# Designing a minibinder against YjhB

The target is the bacterial ADP-ribose pyrophosphatase YjhB, of the NUDIX family.

Target sequence: MKKIQLVNEDYEGHVDVCRHACRGIVIKDGKILLSYESNEDKYIIPGGGVEEGETFAECCAREIKEETGMIVKPIEEYLEIEEFFLNWQHIQHYFLCEFVEDTGTQALTDAEIKNGDVPRWIRFEDAIGTFGRYEEFHDINIADYGLYRREFLALKALRKSNIFVSGKEDFEITYPEGNKWIF

Starting binder: MTEERYQALRRALVSVISEEDAEAFVDTVRRLFESGQATKRRLSYMAAPGDDYYSAFSRFLKKLE

Predicted complex (target, then binder):
């Protein structure tokens, strides 16, 4: 399992709050399942925060079902991305998932409904290309920069692991400038 | 910044994350404002991790302007 650490410039050098979230890579027929927030015109790999009493795999499956209405089987946690900012640490646990079925029913929060959140199957190469434009946000919206950079790294790490079943090539992961290992 | 604004943020957050995490998030925002360290860039970094709260907090930030 691979680990990536992203240290934001406002990191205070200590952690008082740690939050765990899980996200699932679901690929079917060369397309990846994404959540699309239509009001913000933004994509995200479906997932969310870990709840009391569940494993990371259970969190991953639950969040995907709630957000997309799709039942998946988490197979392997292949990546952790740790983000450090202020006195916080966010740990994103990424799983390779097997698609099982589409129930046709989301269980969105009121905020997610207001955002116009919908599931979308996007060609894998289009998804990685979209997230790969994260530099375009750096001076415009630092939140969008961070989101797309994180998701780009997650997809790039999957391709380098040769877990992806089509269009595979080995390549070295290049970490964004300014990142460093903090342990 | 007013207590009403902090509570509005808390209410928006508890709809998408746990109450414990929402409280910690609001406490961090409050600390930044009360210490005079709340800049747009610093607050935006809190949304940069891209989590369940991303859209709710981004909307809150837009309302500050």
């Amino acid at each position: 399992m691979k680990k990536i650490q992203l240290v934001n410039e406002d990191y205070e050098g200590h952690v008082d709050v740690c939050r765990h979230a899980c996200r699932g890579i679901v690929i079917k027929d060369g397309k990846i399942l994404l959540s699309y927030e239509s009001n913000e015109d933004k994509y995200i790999i479906p997932g969310g925060g870990v709840e009391e009493g569940e494993t990371f795999a259970e969190c991953c499956a639950r969040e995907i079902k709630e957000e997309t209405g799709m039942i998946v089987k988490p197979i392997e946690e292949y990546l952790e991305i740790e983000e450090f900012f202020l006195n916080w640490q966010h740990i994103q646990h990424y799983f390779l998932c097997e698609f099982v079925e589409d129930t046709g029913t989301q269980a969105l929060t009121d905020a997610e409904i207001k955002n116009g959140d919908v599931p979308r199957w996007i060609r894998f190469e289009d998804a990685i290309g979209t997230f790969g434009r994260y530099e375009e946000f750096h001076d415009i919206n630092i939140a969008d920069y961070g989101l797309y950079r994180r998701e780009f790294l997650a997809l790039k790490a999957l391709r380098k692991s040769n877990i992806f079943v089509s269009g595979k090539e080995d390549f070295e992961i290049t970490y964004p400038e300014g990142n460093k290992w903090i342990f | 910044m007013t207590e009403e604004r902090y509570q509005a943020l808390r209410r928006a957050l508890v709809s998408v994350i746990s109450e414990e995490d929402a409280e910690a998030f609001v406490d961090t925002v409050r600390r930044l404002f009360e210490s005079g360290q709340a800049t747009k860039r610093r607050l935006s970094y809190m949304a940069a991790p891209g989590d369940d709260y991303y859209s709710a907090f981004s909307r809150f930030l837009k309302k500050l302007e």

All structures and outcomes here are computed, not measured, and come from scoring the interfaces of predicted complexes.

## p.Phe25Lys and p.Tyr45Met

Q: What happens when two aromatic residues of the starting binder, our first baseline, become lysine and methionine?

A: Predicted binding is far weaker, and the baseline stays. Binder Phe25, in helix 2, rests against target Trp88. Binder Tyr45, in helix 3, lies against target Asn8, Glu9, Asp10 and Ile142 and hydrogen-bonds to Glu9. The variant cannot be placed reliably, so losing these rings is only a plausible cause.

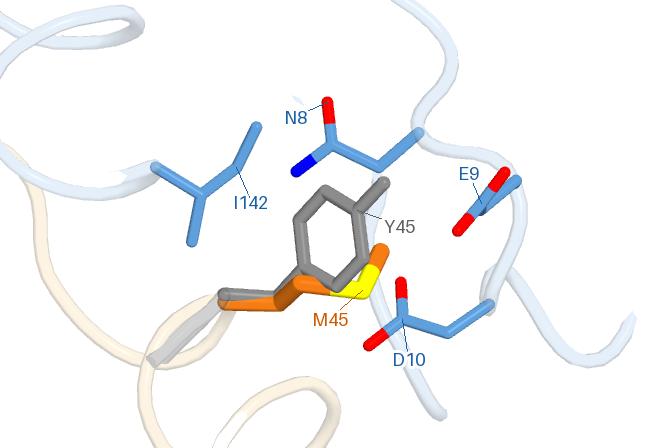
Binder p.Tyr45Met overlaid on the baseline pose, with the old side chain gray, the new one orange, and target Asn8, Glu9, Asp10 and Ile142 blue. Dashes in these pictures mark polar contacts in a single prediction; the description keeps to bonds found in a majority of the models.

## p.Arg31Lys and p.Tyr45Lys

Q: How does lysine fare at binder positions 31 and 45?

A: The variant is far inferior by the score and is dropped. Binder Arg31 makes a salt bridge with target Glu12 and a hydrogen bond to target Asn87. Lysine keeps the charge but offers neither arginine's branched tip nor tyrosine's ring. No dependable pose shows which matters.

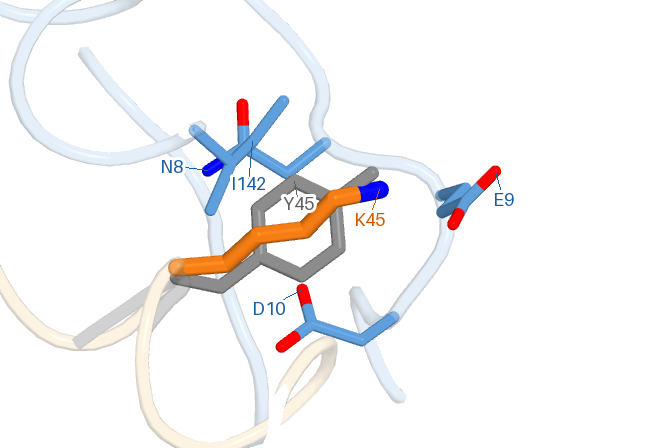
Binder p.Tyr45Lys overlaid on the baseline pose, beside target Asn8, Glu9, Asp10 and Ile142.

## p.Tyr53Asn and p.Ser55Asp

Q: What if binder helix 4 takes asparagine at 53 and aspartate at 55?

A: The pair is predicted to diminish binding sharply, so neither is kept. In the baseline, binder Tyr53 leans on and hydrogen-bonds to target His90, while binder Ser55 hydrogen-bonds to target Asn115. A smaller side chain and an added charge could disturb both, though the variant's placement is uncertain.

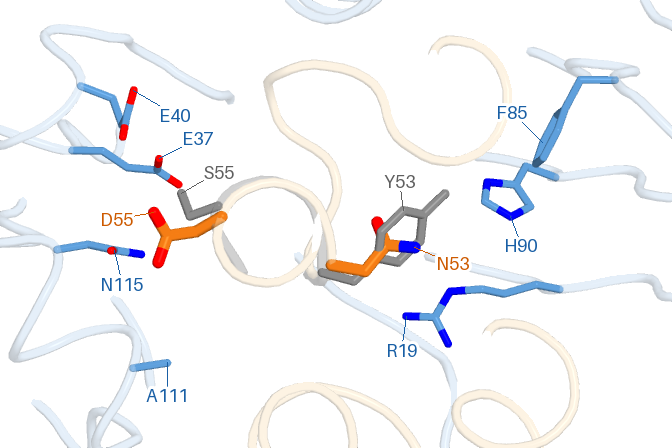
Binder p.Tyr53Asn and p.Ser55Asp overlaid on the baseline pose, near target Arg19, His90 and Asn115.

## p.Met46Leu and p.Ala48Leu

Q: What do leucines do at positions 46 and 48 of binder helix 3?

A: The modelled interaction gets much stronger, and this variant becomes the baseline. Binder Ala48 offers only a backbone hydrogen bond to target Leu147. Leu48 instead nestles among target Glu83, Phe85, Ala143 and Gly146, and its backbone bonds to target Arg150. Binder position 46 loses its packing against target Phe85 and Leu86 and just grazes Trp88. Filling the space around 48 with a nonpolar group probably explains the gain, but the replacements are not tested separately.

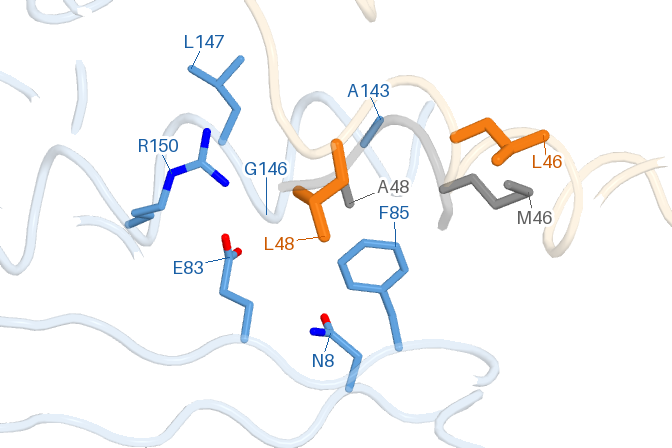
Binder p.Met46Leu and p.Ala48Leu, with target Glu83, Phe85, Ala143, Gly146, Leu147 and Arg150.

## p.Arg42Asn and p.Ala47Gly

Q: In the same helix, what follows from asparagine at 42 and glycine at 47?

A: Predicted binding is much weaker, and the baseline holds. Binder position 42 still meets target Leu86, and 47 still skims target Ala143. Nearby, however, binder Leu48 loses its contacts with target Glu83 and Arg150. Glycine tends to loosen helices, which might unsettle its neighbour.

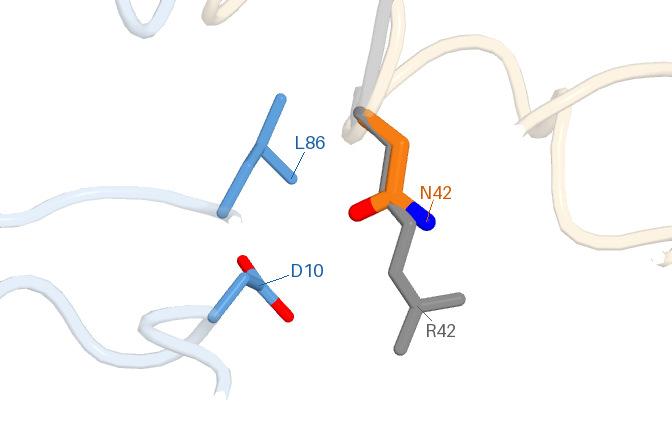
Binder p.Arg42Asn beside target Asp10 and Leu86.

## p.Ile17Met and p.Arg42Asn

Q: And if that asparagine comes with methionine at binder loop position 17?

A: This pair is predicted to strengthen binding, and both replacements join the baseline. Binder position 17 has no lasting target contact before or after, and Asn42 stays against target Leu86. Elsewhere, binder Tyr54 gains packing against target Asp144, while binder Pro49 loses a backbone bond to target Arg150. These contacts do not clearly explain the gain, but the result casts suspicion on the previous variant's glycine.

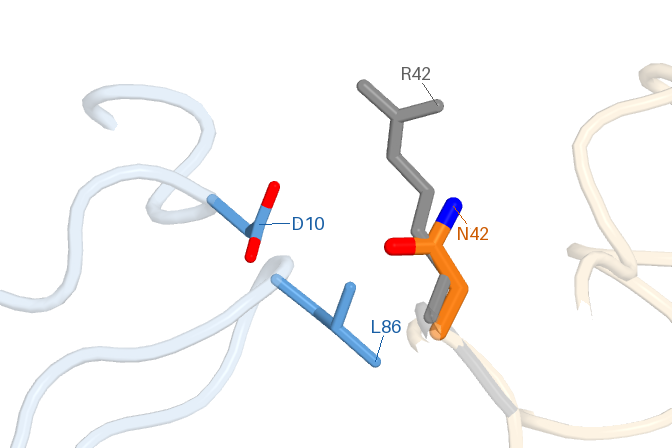
Binder p.Arg42Asn with target Asp10 and Leu86.

## p.Pro49Leu and p.Asp51Ser

Q: How does the binder loop after helix 3 respond to leucine at 49 and serine at 51?

A: By the score, the variant is far inferior, and it is set aside. Binder Leu49 reaches target Phe85, Trp88 and His90, but the backbone bond that Pro49 makes to target Arg23 moves to Arg19. Binder Ser51 gives up aspartate's salt bridge with target Arg23. The extra packing apparently cannot offset the lost charge pairing or loop stiffness.

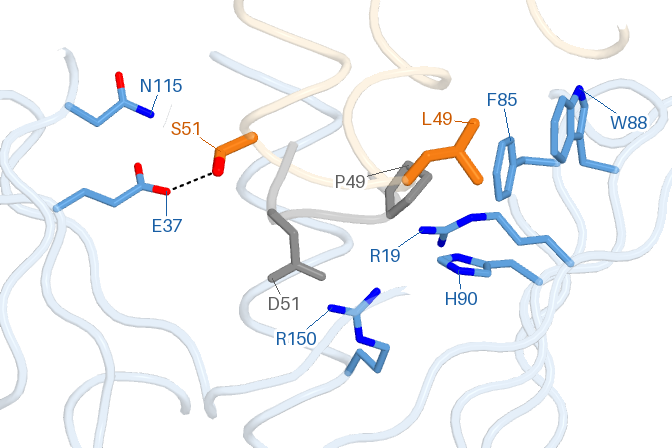
Binder p.Pro49Leu and p.Asp51Ser near target Arg19, Phe85, Trp88 and His90.

## p.Ser44Leu and p.Asp51Ser

Q: Suppose serine at binder position 51 is paired with leucine at 44?

A: The modelled interaction gets far weaker, leaving the baseline unchanged. Binder Leu44, like the serine before it, only brushes the target around Ile142 and Ala143. Binder position 51 again loses its salt bridge with target Arg23, a likely cost.

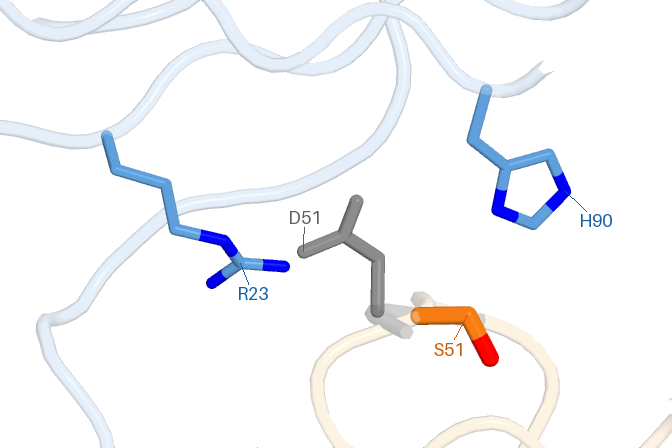
Binder p.Asp51Ser near target Arg23 and His90, with the baseline overlaid on the variant's pose.

## p.Asp51Ser and p.Arg59Asp

Q: What about serine at 51 with a charge reversal at binder position 59?

A: These are predicted to weaken binding greatly and are discarded. The binder shifts, and neither position holds a stable target contact. Since binder Arg59 only grazes target Ala111, the missing bridge to target Arg23 is again the more evident suspect, although p.Asp51Ser is never tested alone.

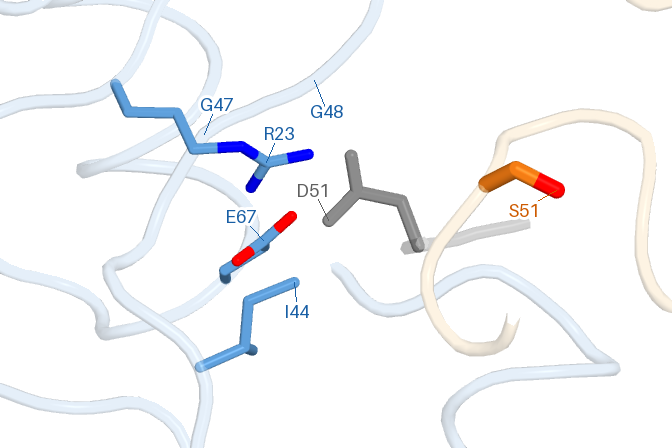
Binder p.Asp51Ser with target Arg23, Ile44, Gly47, Gly48 and Glu67.

## p.Phe25Val and p.Ser44Leu

Q: What comes of valine at binder position 25 and leucine at 44?

A: Predicted binding is far weaker, and the baseline remains. Both gain packing, binder Val25 against target Trp88 and binder Leu44 against target Ile142. Yet binder Arg41 loses its salt bridge with target Asp10. That may contribute, but the contacts at the replaced positions do not explain the drop.

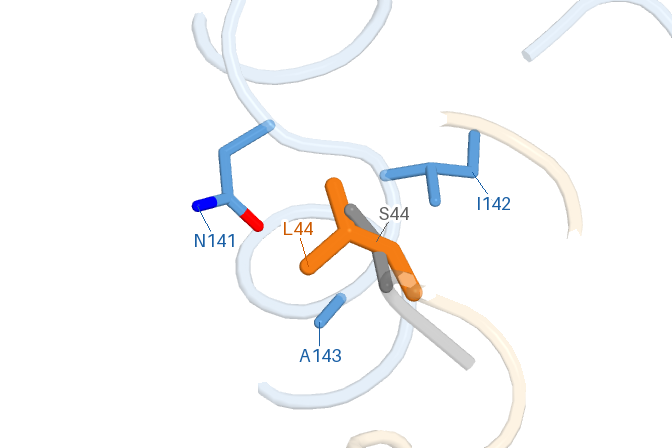
Binder p.Ser44Leu beside target Asn141, Ile142 and Ala143.

## p.Asp21Glu and p.Arg59Asp

Q: How does a longer acid at binder position 21 combine with aspartate at 59?

A: The combination is far inferior by the score and is not kept. Binder Glu21 preserves the salt bridge with target Arg19 but not aspartate's packing against it. Binder Asp59 gains a bridge to target Lys114, while binder Arg41 loses its bridge to target Asp10. One new charge pair need not improve the whole interface.

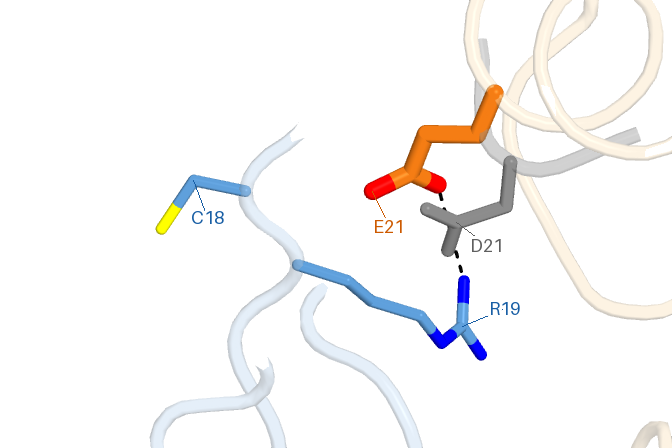
Binder p.Asp21Glu near target Cys18 and Arg19, with the baseline overlaid on the variant's pose.

## p.Arg31Ser and p.Leu32Phe

Q: What if binder helix 2 carries serine at 31 and phenylalanine at 32?

A: The modelled interaction gets much weaker, so the baseline stands. Serine cannot reproduce the salt bridge from binder Arg31 to target Glu12, and phenylalanine may crowd the spot where binder Leu32 meets target Leu86. Without a trustworthy pose, both ideas remain inferences.

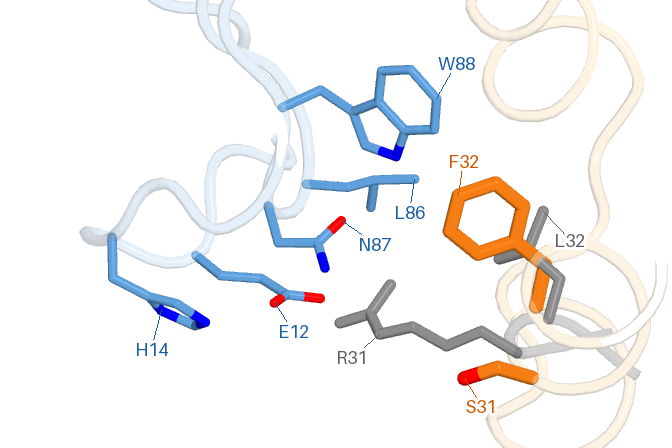
Binder p.Arg31Ser and p.Leu32Phe with target Glu12, His14, Leu86, Asn87 and Trp88.

## p.Leu48Phe and p.Arg59Pro

Q: What is the effect of phenylalanine at binder position 48 and proline at 59?

A: They are predicted to diminish binding greatly, and neither is retained. Binder Phe48 keeps target Glu83 and Phe85 and adds His90, but loses Ala143, Gly146 and Arg150 as the pose moves. The ring may be too bulky. Binder Pro59 makes no persistent contact and may also distort helix 4.

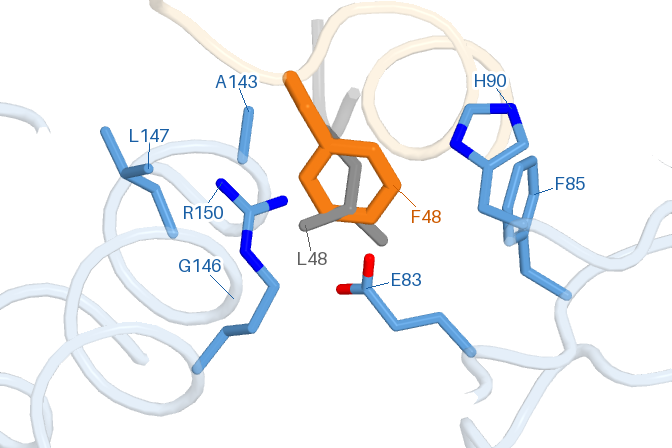
Binder p.Leu48Phe among target Glu83, Phe85, His90, Ala143, Gly146 and Arg150.

## p.Tyr45Leu and p.Leu48Ala

Q: What happens with smaller side chains, leucine at binder position 45 and alanine at 48?

A: Predicted binding is much weaker, and the baseline is kept. Binder Leu45 retains most of tyrosine's packing but loses target Asn8 and the hydrogen bond to target Asp10. Binder Ala48 holds none of leucine's contacts, and the binder repositions. Either loss could be responsible.

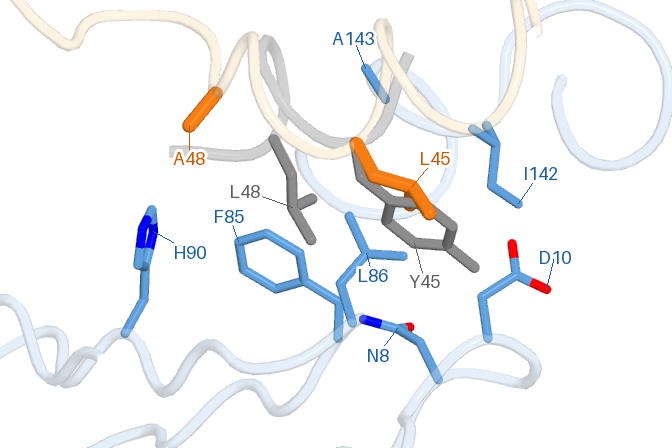
Binder p.Tyr45Leu and p.Leu48Ala near target Asn8, Asp10, Phe85, Leu86, Ile142 and Ala143.

## p.Asp21Asn and p.Asp52Thr

Q: What does neutralizing the binder's acids at 21 and 52 do?

A: The variant is far inferior by the score and is left behind. Threonine should relieve repulsion between binder Asp52 and target Glu112, but binder Asn21 cannot form the salt bridge with target Arg19. That loss may dominate, though the pose is too uncertain to tell.

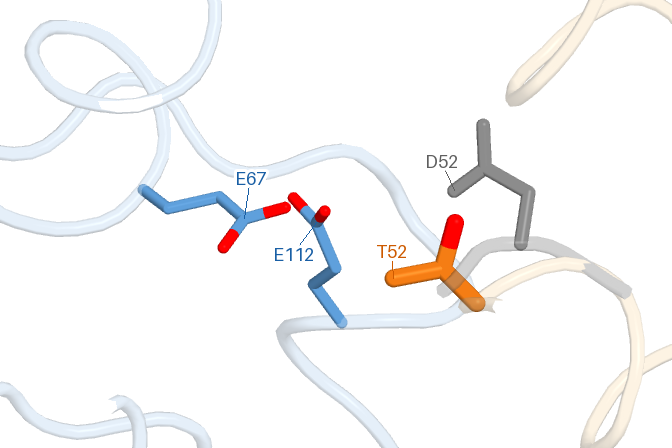
Binder p.Asp52Thr beside target Glu67 and Glu112.

## The resulting design

The best design carries p.Ile17Met, p.Arg42Asn, p.Met46Leu and p.Ala48Leu, and its predicted binding is far stronger than the starting binder's.

Final sequence: MTEERYQALRRALVSVMSEEDAEAFVDTVRRLFESGQATKRNLSYLALPGDDYYSAFSRFLKKLE

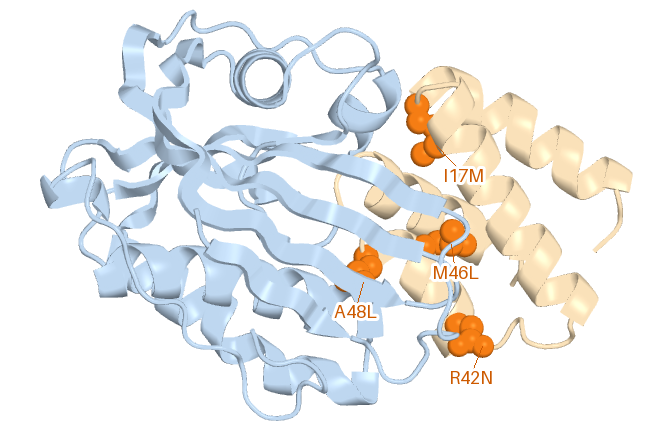
The final complex, with the target pale blue, the binder pale orange, and side chains that differ from the start as orange spheres.

## What YjhB wants from a binder

The predictions favor a medium-sized nonpolar side chain at binder position 48, with leucine fitting between target Phe85, Ala143 and Gly146. At 45 they favor tyrosine, which covers target Phe85, Leu86 and Ile142 and hydrogen-bonds to Asp10.

Around this centre they favor complementary charges: binder Asp21 and Asp51 facing target Arg19 and Arg23, binder Arg31 facing target Glu12, and binder Arg41 facing target Glu9 and Asp10. Binder Pro49 and Tyr53 add packing against target His90 and Trp88, respectively.

Because replacements come in pairs, the cautions are tentative. The predictions argue against removing those binder charges, replacing Tyr45 or Tyr53, and putting alanine or phenylalanine at 48, leucine at 44, or helix breakers at 47 and 59.